Minibinder edits against a Mycobacterium tuberculosis methyltransferase

Target methyltransferase: MVRVLKPGGRFVFAGEPTTVGDGYARTLSTLTWRVVTNATKLPGLRGWRRPQGELDESSRAAALEALVDLHTFTPQDLQRIAHNAGAVEVQTATEEFTAAMLGWPLRTFECTVPPGRLGWGWARFAFTSWKTLGWVDANVWRHVVPKGWFYNVMITGVKPS

Starting binder: GPEKDLKLARDLHEVTKKFMFYMQAVDGKNPGSFSEEDKEILRKRIKKVIHKNDPSKKPSDYVIFFSFKFFYYHLIILIN

Modelled complex:
């Protein structure tokens, strides 16, 4: 990444899960998946069940990812990697604590229901709720929760001249 | 400087998450099923955020890498 920058060029790397955040996100997603995919087997709820082929594909992908080392990072890991690549002005930040705890069950639910079943109203609810909890995370929980417990890590830096 | 870069990262994170939430909830598309047209729409939104953050900078002044991992779907968006 840093090697392809122009001298004085800047990089922004975002969206990667922290190791701790990935842990609770996986747990909440697995629980949500089990609850929804079993509940939608009931006769009155089958209309809310995503086609079995898509559910099976998701399950196979999950099994493969569990066998392969996941790319999770601590903020310190990313900072070390950036410095070793020669970057300067390196900063890390994290976001999403309770926002991730809400967002992952919501995203998992969306993956278990038929495509397009949910609409714009749900999308607005899901994003607004995520953003609201993100605000609480940034202004309240940031003061008492370790930086590495937040779900998403981001890093910025500059290629030296 | 670094404060502007972190603000940019946060704004890009929000734009990308909004795109993902609406694509998943409205269109039923997971990150792994985005078409190249879908990804190009996101890239255009990212470029607008870069310009709004610092009008004196161009997208070519940055290498931007977004990774979004959800379940087993992985979206990677690269600018430059």
């Amino acid at each position: 990444m840093v090697r392809v920058l122009k001298p004085g060029g800047r990089f922004v790397f975002a969206g990667e899960p922290t190791t701790v955040g990935d842990g609770y996100a996986r747990t909440l997603s697995t629980l949500t998946w089990r609850v929804v995919t079993n509940a939608t087997k009931l006769p009155g709820l089958r209309g809310w069940r995503r086609p079995q082929g898509e559910l099976d594909e998701s399950s196979r992908a999950a099994a493969l990812e569990a066998l392969v080392d996941l790319h999770t990072f601590t903020p310190q890991d990313l900072q070390r990697i950036a410095h070793n690549a020669g970057a300067v002005e390196v900063q890390t930040a994290t976001e999403e604590f309770t926002a991730a705890m809400l967002g992952w069950p919501l995203r998992t639910f969306e993956c278990t229901v038929p495509p397009g079943r949910l609409g714009w109203g749900w999308a607005r609810f899901a994003f607004t709720s995520w953003k609201t909890l993100g605000w609480v995370d940034a202004n309240v929980w940031r003061h008492v929760v370790p930086k590495g417990w937040f779900y998403n890590v981001m890093i910025t830096g500059v290629k030296p001249s | 400087g670094p404060e502007k870069d972190l603000k940019l990262a946060r704004d890009l994170h929000e734009v990308t998450k909004k795109f993902m939430f609406y694509m998943q909830a409205v269109d039923g598309k997971n990150p792994g099923s985005f078409s190249e047209e879908d990804k190009e729409i996101l890239r255009k939104r990212i470029k607008k955020v870069i310009h709004k953050n610092d009008p004196s900078k161009k997208p070519s002044d940055y290498v931007i890498f977004f990774s979004f991992k959800f379940f087993y779907y992985h979206l990677i968006i690269l600018i430059n």

All structures and binding outcomes here were predicted by computation, and none was measured in an experiment.

Mutant 1. R10V, in the binder's first helix, ranked about the same as the starting design. The arginine had packed against target E95 and formed a salt bridge with it, whereas valine kept only the packing. The charge pair therefore appeared dispensable. The starting sequence remained the working design.

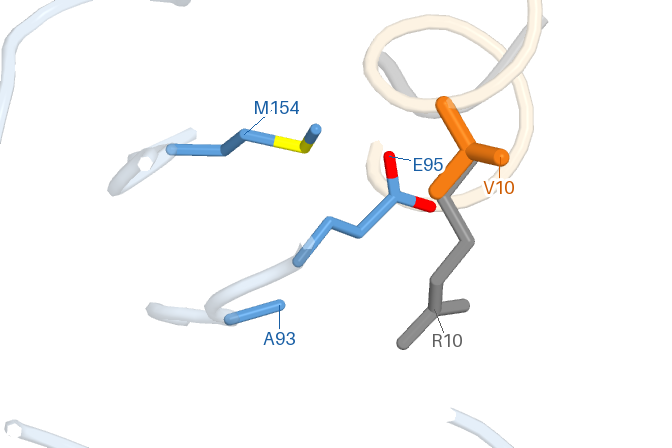
R10V near target A93, E95 and M154, with the old side chain in gray, the new one in orange and target residues in blue. Throughout, dashed lines are the polar contacts of just the one model drawn; the description keeps to bonds found in a majority of the models.

Mutant 2. With N30R and F66W, predicted binding was essentially unchanged. In a binder loop, N30 had only grazed target C111. Arginine formed a salt bridge with target E57 and a hydrogen bond to S58, but lay near the positive R50, which may have offset those gains. In the binder's first strand, W66 kept the phenylalanine's contact with target A14 and added G15. Neither edit was kept.

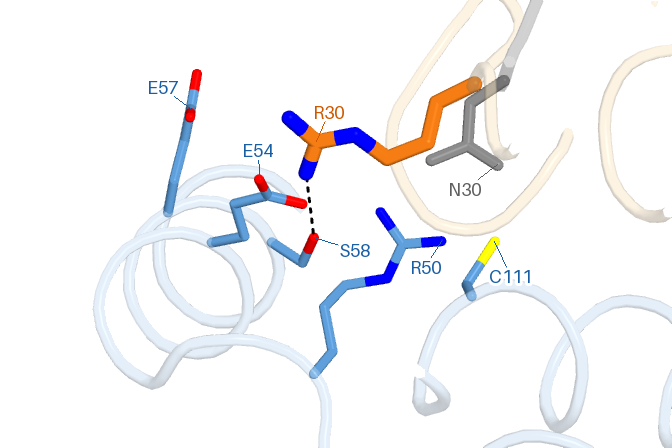
N30R with target R50, E54, E57, S58 and C111.

Mutant 3. L6I and Y22F, both in the first helix, were computed to be neutral and were set aside. Isoleucine touched target Q91 as well as A93, which leucine had already reached. Without its hydroxyl, the binder's ring at 22 still lay against target W120 and A123 and exchanged F127 for R124, suggesting that the ring mattered more than its polar tip.

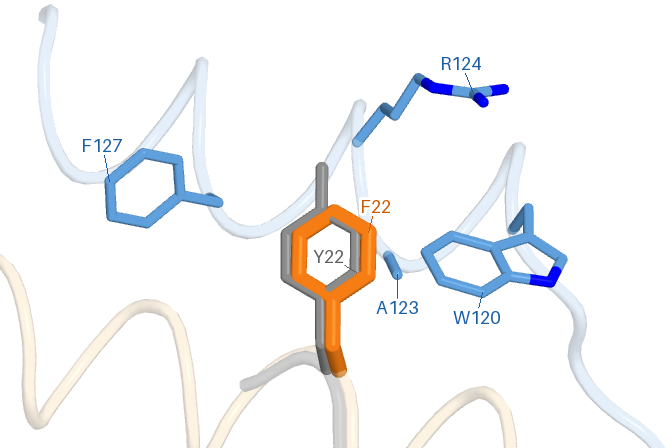
Y22F beside target W120, A123, R124 and F127.

Mutant 4. The helix edits E3D, L6M and K18R left the ranking about level. The shorter aspartate lost a marginal contact with target Q91, and arginine rested on target F127 as lysine had. Flexible methionine spread from target A93 to Q91, T92 and M154. Elsewhere, binder R10 lost its salt bridge to target E95. The wider packing brought no net benefit, and the edits were dropped.

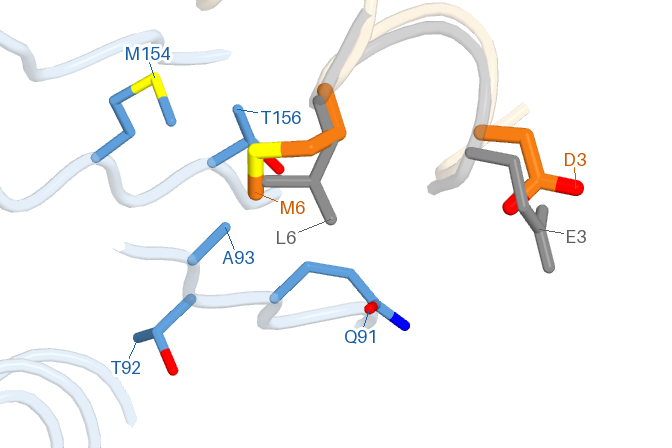
L6M and E3D with target Q91, T92, A93, M154 and T156.

Mutant 5. E14Q made no clear difference to predicted binding and was not retained. The helix glutamate had packed on target F127 and K131 and paired with the lysine's charge. Neutral glutamine gave up those contacts and leaned on target W130 instead, so this salt bridge also seemed replaceable.

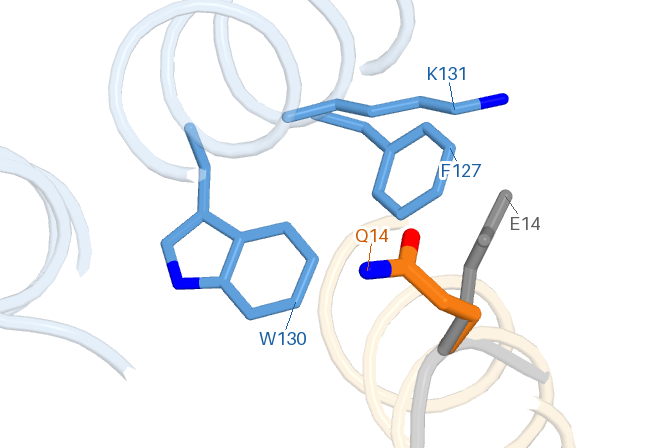
E14Q among target F127, W130 and K131.

Mutant 6. V63I ranked alongside the working design and did not replace it. This position in the binder's first strand made backbone hydrogen bonds to target R10 and V12, which survived the edit, as expected between similar branched residues. The extra carbon extended packing from target L5 to M1 and V4, without an evident payoff.

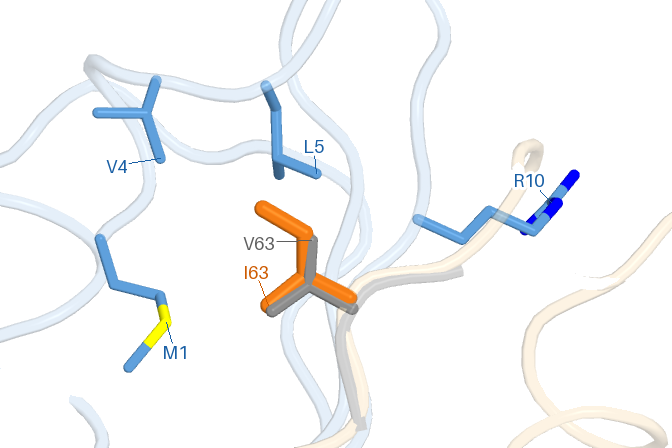
V63I with target M1, V4, L5 and R10.

Mutant 7. Together, G1D, Y62F and F71N were computed to be unfavorable. Previously, the binder's terminal G1 had brushed target R10, Y62 in the first strand had packed against that same arginine, and F71 in a loop had touched target S29. The mutant could not be placed reliably on the target, so no new contacts were available to explain the result. All three edits were discarded.

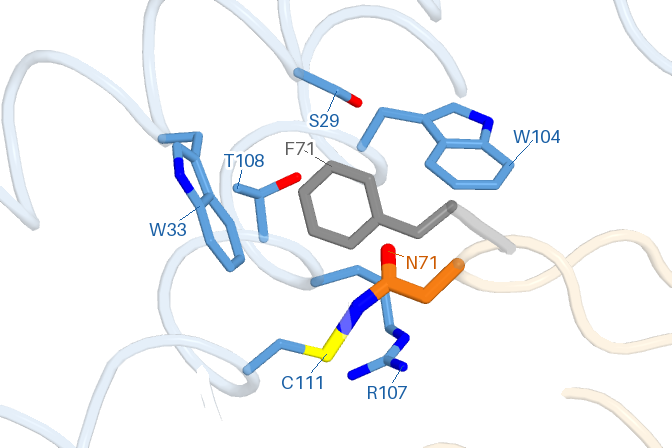
F71N in the vicinity of target S29, W33, W104, R107, T108 and C111.

Mutant 8. The loop edits F70Q and F71Y had little effect on rank. Binder F70 had packed against target W104, R107, T108 and C111. Glutamine retained W104 and made a hydrogen bond with R107 involving the backbone, while the ring at 71 moved from target S29 to R107. The new contacts may have compensated for lost aromatic packing. The working design stayed as it was.

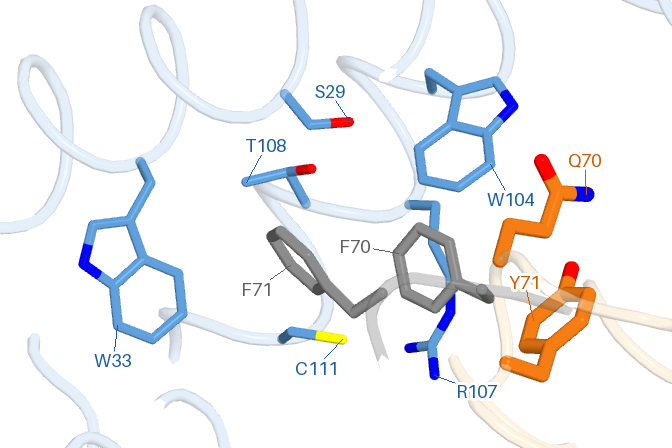
F70Q and F71Y with target S29, W33, W104, R107, T108 and C111.

Mutant 9. The binder carrying H13N and Y72F was predicted to bind more tightly. In the helix, asparagine preserved histidine's hydrogen bonds to target E95 and E96 and its contact with W130, while shedding packing on E96, N152 and M154. In the second strand, phenylalanine kept target S58 and A62 and traded A61 for W33 and C111, nonpolar neighbors that may suit a ring without a hydroxyl. Binder A25 also gained a backbone hydrogen bond to target G119. The two edits' contributions could not be separated, and both entered the working design.

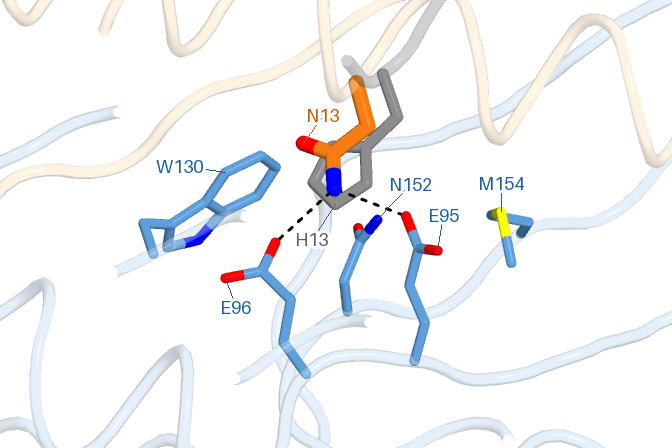
H13N with target E95, E96, W130, N152 and M154.

Mutant 10. K18E with Q24Y ranked worse, and neither helix edit was kept. Glutamate still touched target F127 despite the charge reversal. Tyrosine kept glutamine's packing on target E110 and bonded to its backbone, but lost the hydrogen bond to R107. Binder M20 also came away from target R107, and binder K17 now lay near its like charge. A poorer fit around that arginine was one plausible cause.

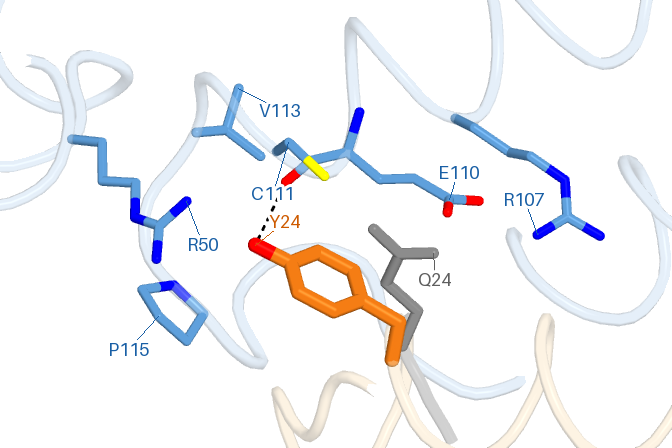
Q24Y near target R50, R107, E110, C111, V113 and P115.

Mutant 11. Predicted binding held roughly steady with Y22F and K69H, which were not adopted. Phenylalanine again kept target W120 and A123 and added R124. In the first strand, binder K69 had packed on target P17 and L70 and formed a salt bridge with D22, close to the positive R26. Histidine merely skimmed target E16, so an attraction and a repulsion disappeared together and may have canceled.

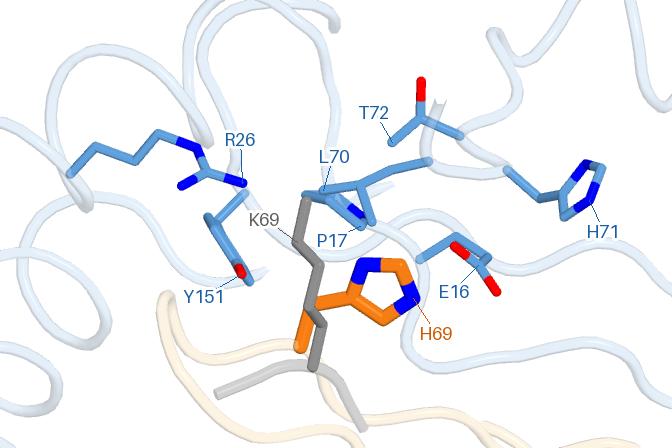
K69H with target E16, P17, R26, L70, H71, T72 and Y151.

Mutant 12. N13L and F68V gave a binder predicted to bind more weakly. Leucine touched target N152 but could not reproduce asparagine's hydrogen bonds to E95 and E96. In the first strand, the small valine lost phenylalanine's packing on target W104 and R107 and scarcely reached G15. Either loss could have been responsible, and the pair was dropped.

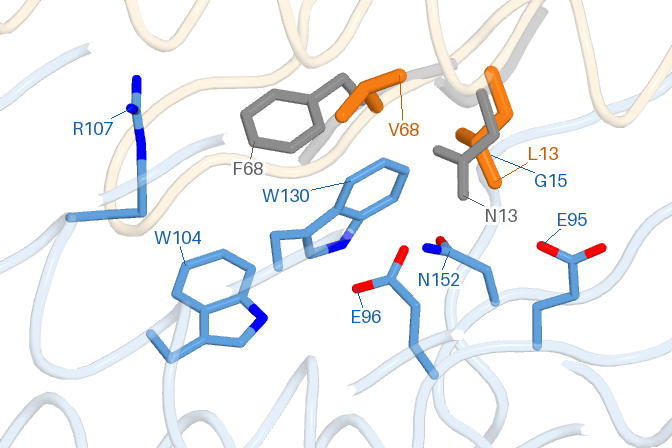
N13L and F68V with target G15, E95, E96, W104, R107, W130 and N152.

Mutant 13. The helix combination L6I, N13L and Q24F was computed to be unfavorable and was not carried forward. Isoleucine added target A93 to leucine's contact with Q91. L13 packed on target E95, W130 and N152, and F24 on R107 and E110, but the side-chain hydrogen bonds at both positions were gone. With mutants 10 and 12, this suggested that these charged target patches preferred small amides to larger, more hydrophobic side chains, although neither position was changed alone.

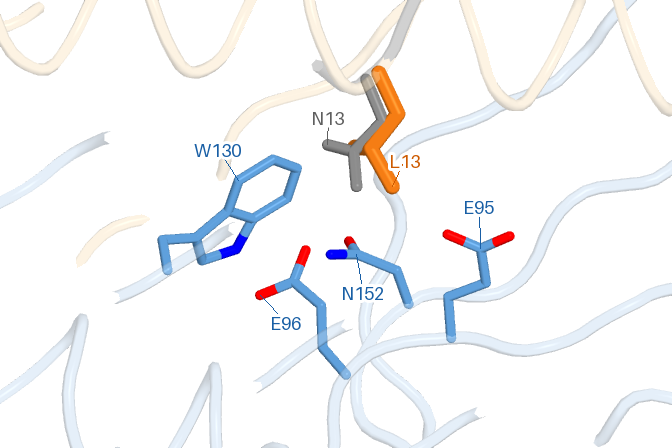
N13L beside target E95, E96, W130 and N152.

Mutant 14. R10V combined with F71Q ranked better, and the binder shifted on the target. Valine packed on target M154 as arginine had. In the loop, F71 had touched target S29 and A62, whereas glutamine packed on W104, hydrogen-bonded to R107 and made backbone-mediated bonds with E65 and R107. Because R10V had been neutral in mutant 1, the glutamine's polar contacts were a tempting explanation, but the different background and pose left that uncertain. Both edits joined the working design.

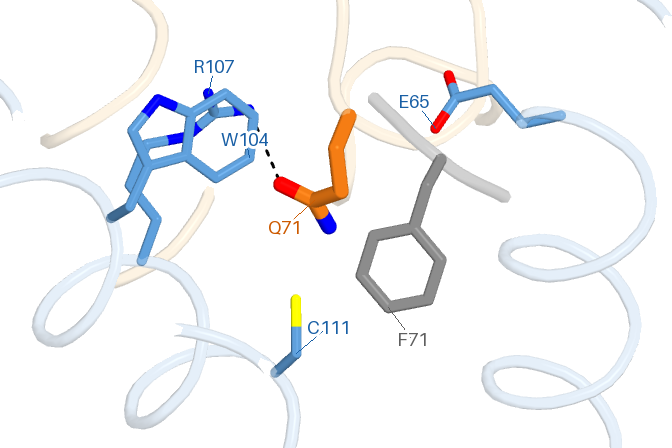
F71Q with target E65, W104, R107 and C111, the old binder overlaid on the new pose.

Mutant 15. K18Y, F65Y and L78V produced no appreciable change in rank. In the helix, tyrosine took over lysine's contact with target F127, while Y65 in the first strand lost phenylalanine's contact with target M1. In the second strand, L78 had reached target M1, V4, L5 and F11, and the shorter valine reached only L5. Gains elsewhere, including a hydrogen bond from binder D5 to target T156, may have balanced this. None of the edits was kept.

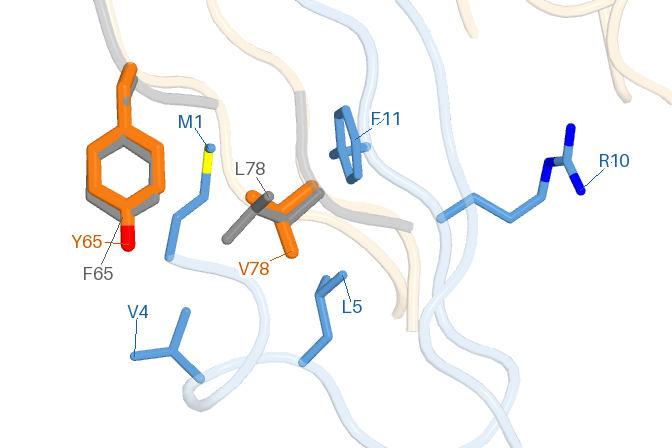
L78V and F65Y with target M1, V4, L5, R10 and F11.

Mutant 16. M20I was computed to be favorable and became part of the working design. The helix methionine had made only glancing contact with target R107, whereas isoleucine packed against it, and binder Q24 gained a hydrogen bond to target E110. As a lone edit, it could be credited with the gain. Its compact, less flexible side chain probably fitted the arginine's hydrocarbon stem better.

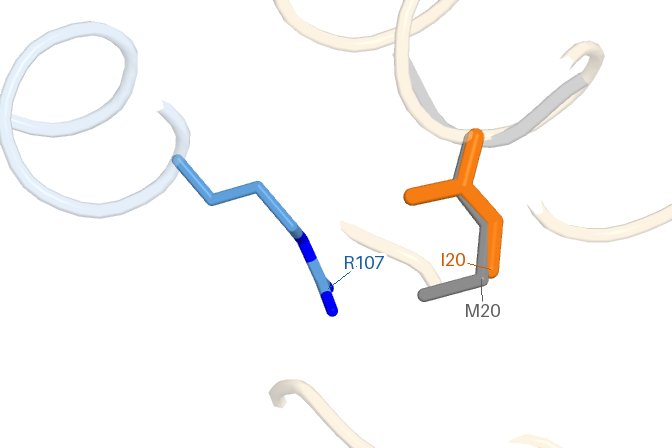
M20I beside target R107.

Mutant 17. With L6F, K69E and N80H, the binder was predicted to bind more tightly. The helix leucine had touched target A93 and T156, and phenylalanine also covered Q91, T92, M154 and I155, a stretch of sheet plausibly suited to a broad ring. Binder K69 had lain against target E65 and D69, but glutamate made no lasting contact. Terminal H80 touched target K6 as asparagine had. F6 offered the most visible explanation, though it was not isolated, and M6 had spread over part of this surface in mutant 4 without benefit. All three edits were carried forward.

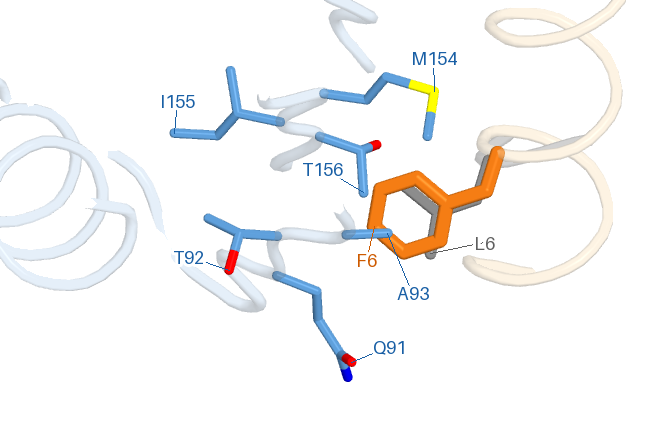
L6F against target Q91, T92, A93, M154, I155 and T156.

Mutant 18. D5I and L75W ranked worse and were not adopted. In the helix, isoleucine kept aspartate's packing on target V12 and T156 but replaced the salt bridge to target R10 with packing alone. In the second strand, tryptophan retained leucine's packing and backbone bonding with target A14 and added V12, while binder N13 lost its contacts with A14. The missing charge pair or crowding by tryptophan could have accounted for the decline.

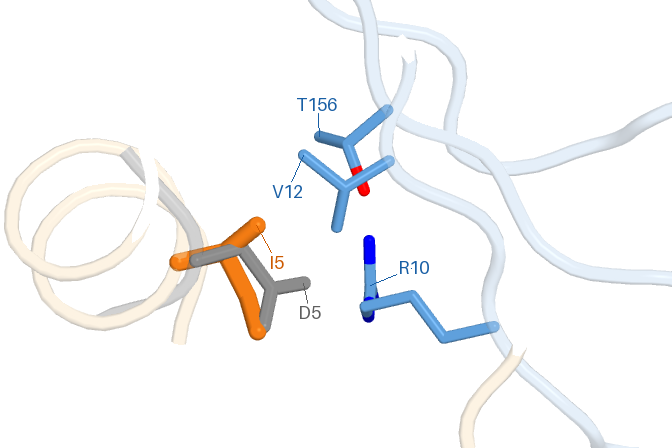
D5I with target R10, V12 and T156.

The best design overall was mutant 17, which carried L6F, R10V, H13N, M20I, K69E, F71Q, Y72F and N80H. It ranked far better than the start, with a confidently predicted interface.

Final binder: GPEKDFKLAVDLNEVTKKFIFYMQAVDGKNPGSFSEEDKEILRKRIKKVIHKNDPSKKPSDYVIFFSFEFQFYHLIILIH

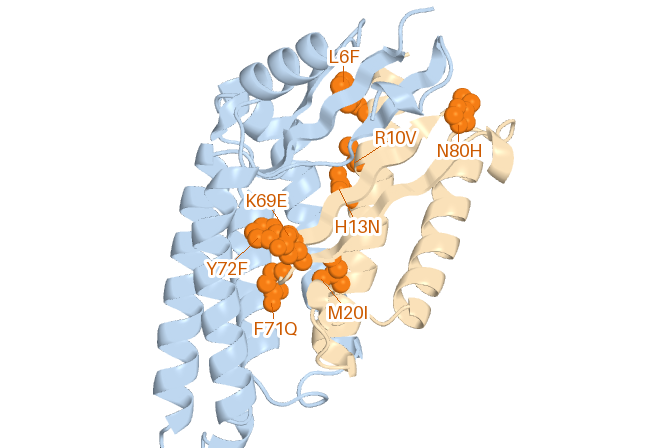
The final complex, with the target in pale blue, the binder in pale orange and side chains that differ from the start as orange spheres.

The predictions favored a binder that laid a helix across the target and paired a strand with the backbone of target R10, V12 and A14. That pairing initially came from the binder's first strand, but finally from L75, I77 and I79 in its second, with nonpolar I76 and L78 covering target M1, L5, F11 and F13.

Along the helix, they favored an aromatic at 6 over the target sheet around A93 and M154, small nonpolar residues at 9 and 10, and isoleucine at 20 against target R107. Binder F21 and Y22 supplied rings for the target surface around W120, A123, F127 and W130. The preferred designs used amides to meet charged target residues: N13 near E95, Q24 at R107 and E110, and Q71 near E65 and R107. They also retained binder D5 opposite target R10 and binder K17 opposite target E96.

The changes to avoid, each inferred from combined edits, were leucine at 13, aromatics at 24, and D5I together with L75W. The salt bridges from binder positions 10 and 14 appeared optional, and extra contacts alone often left predicted binding unchanged.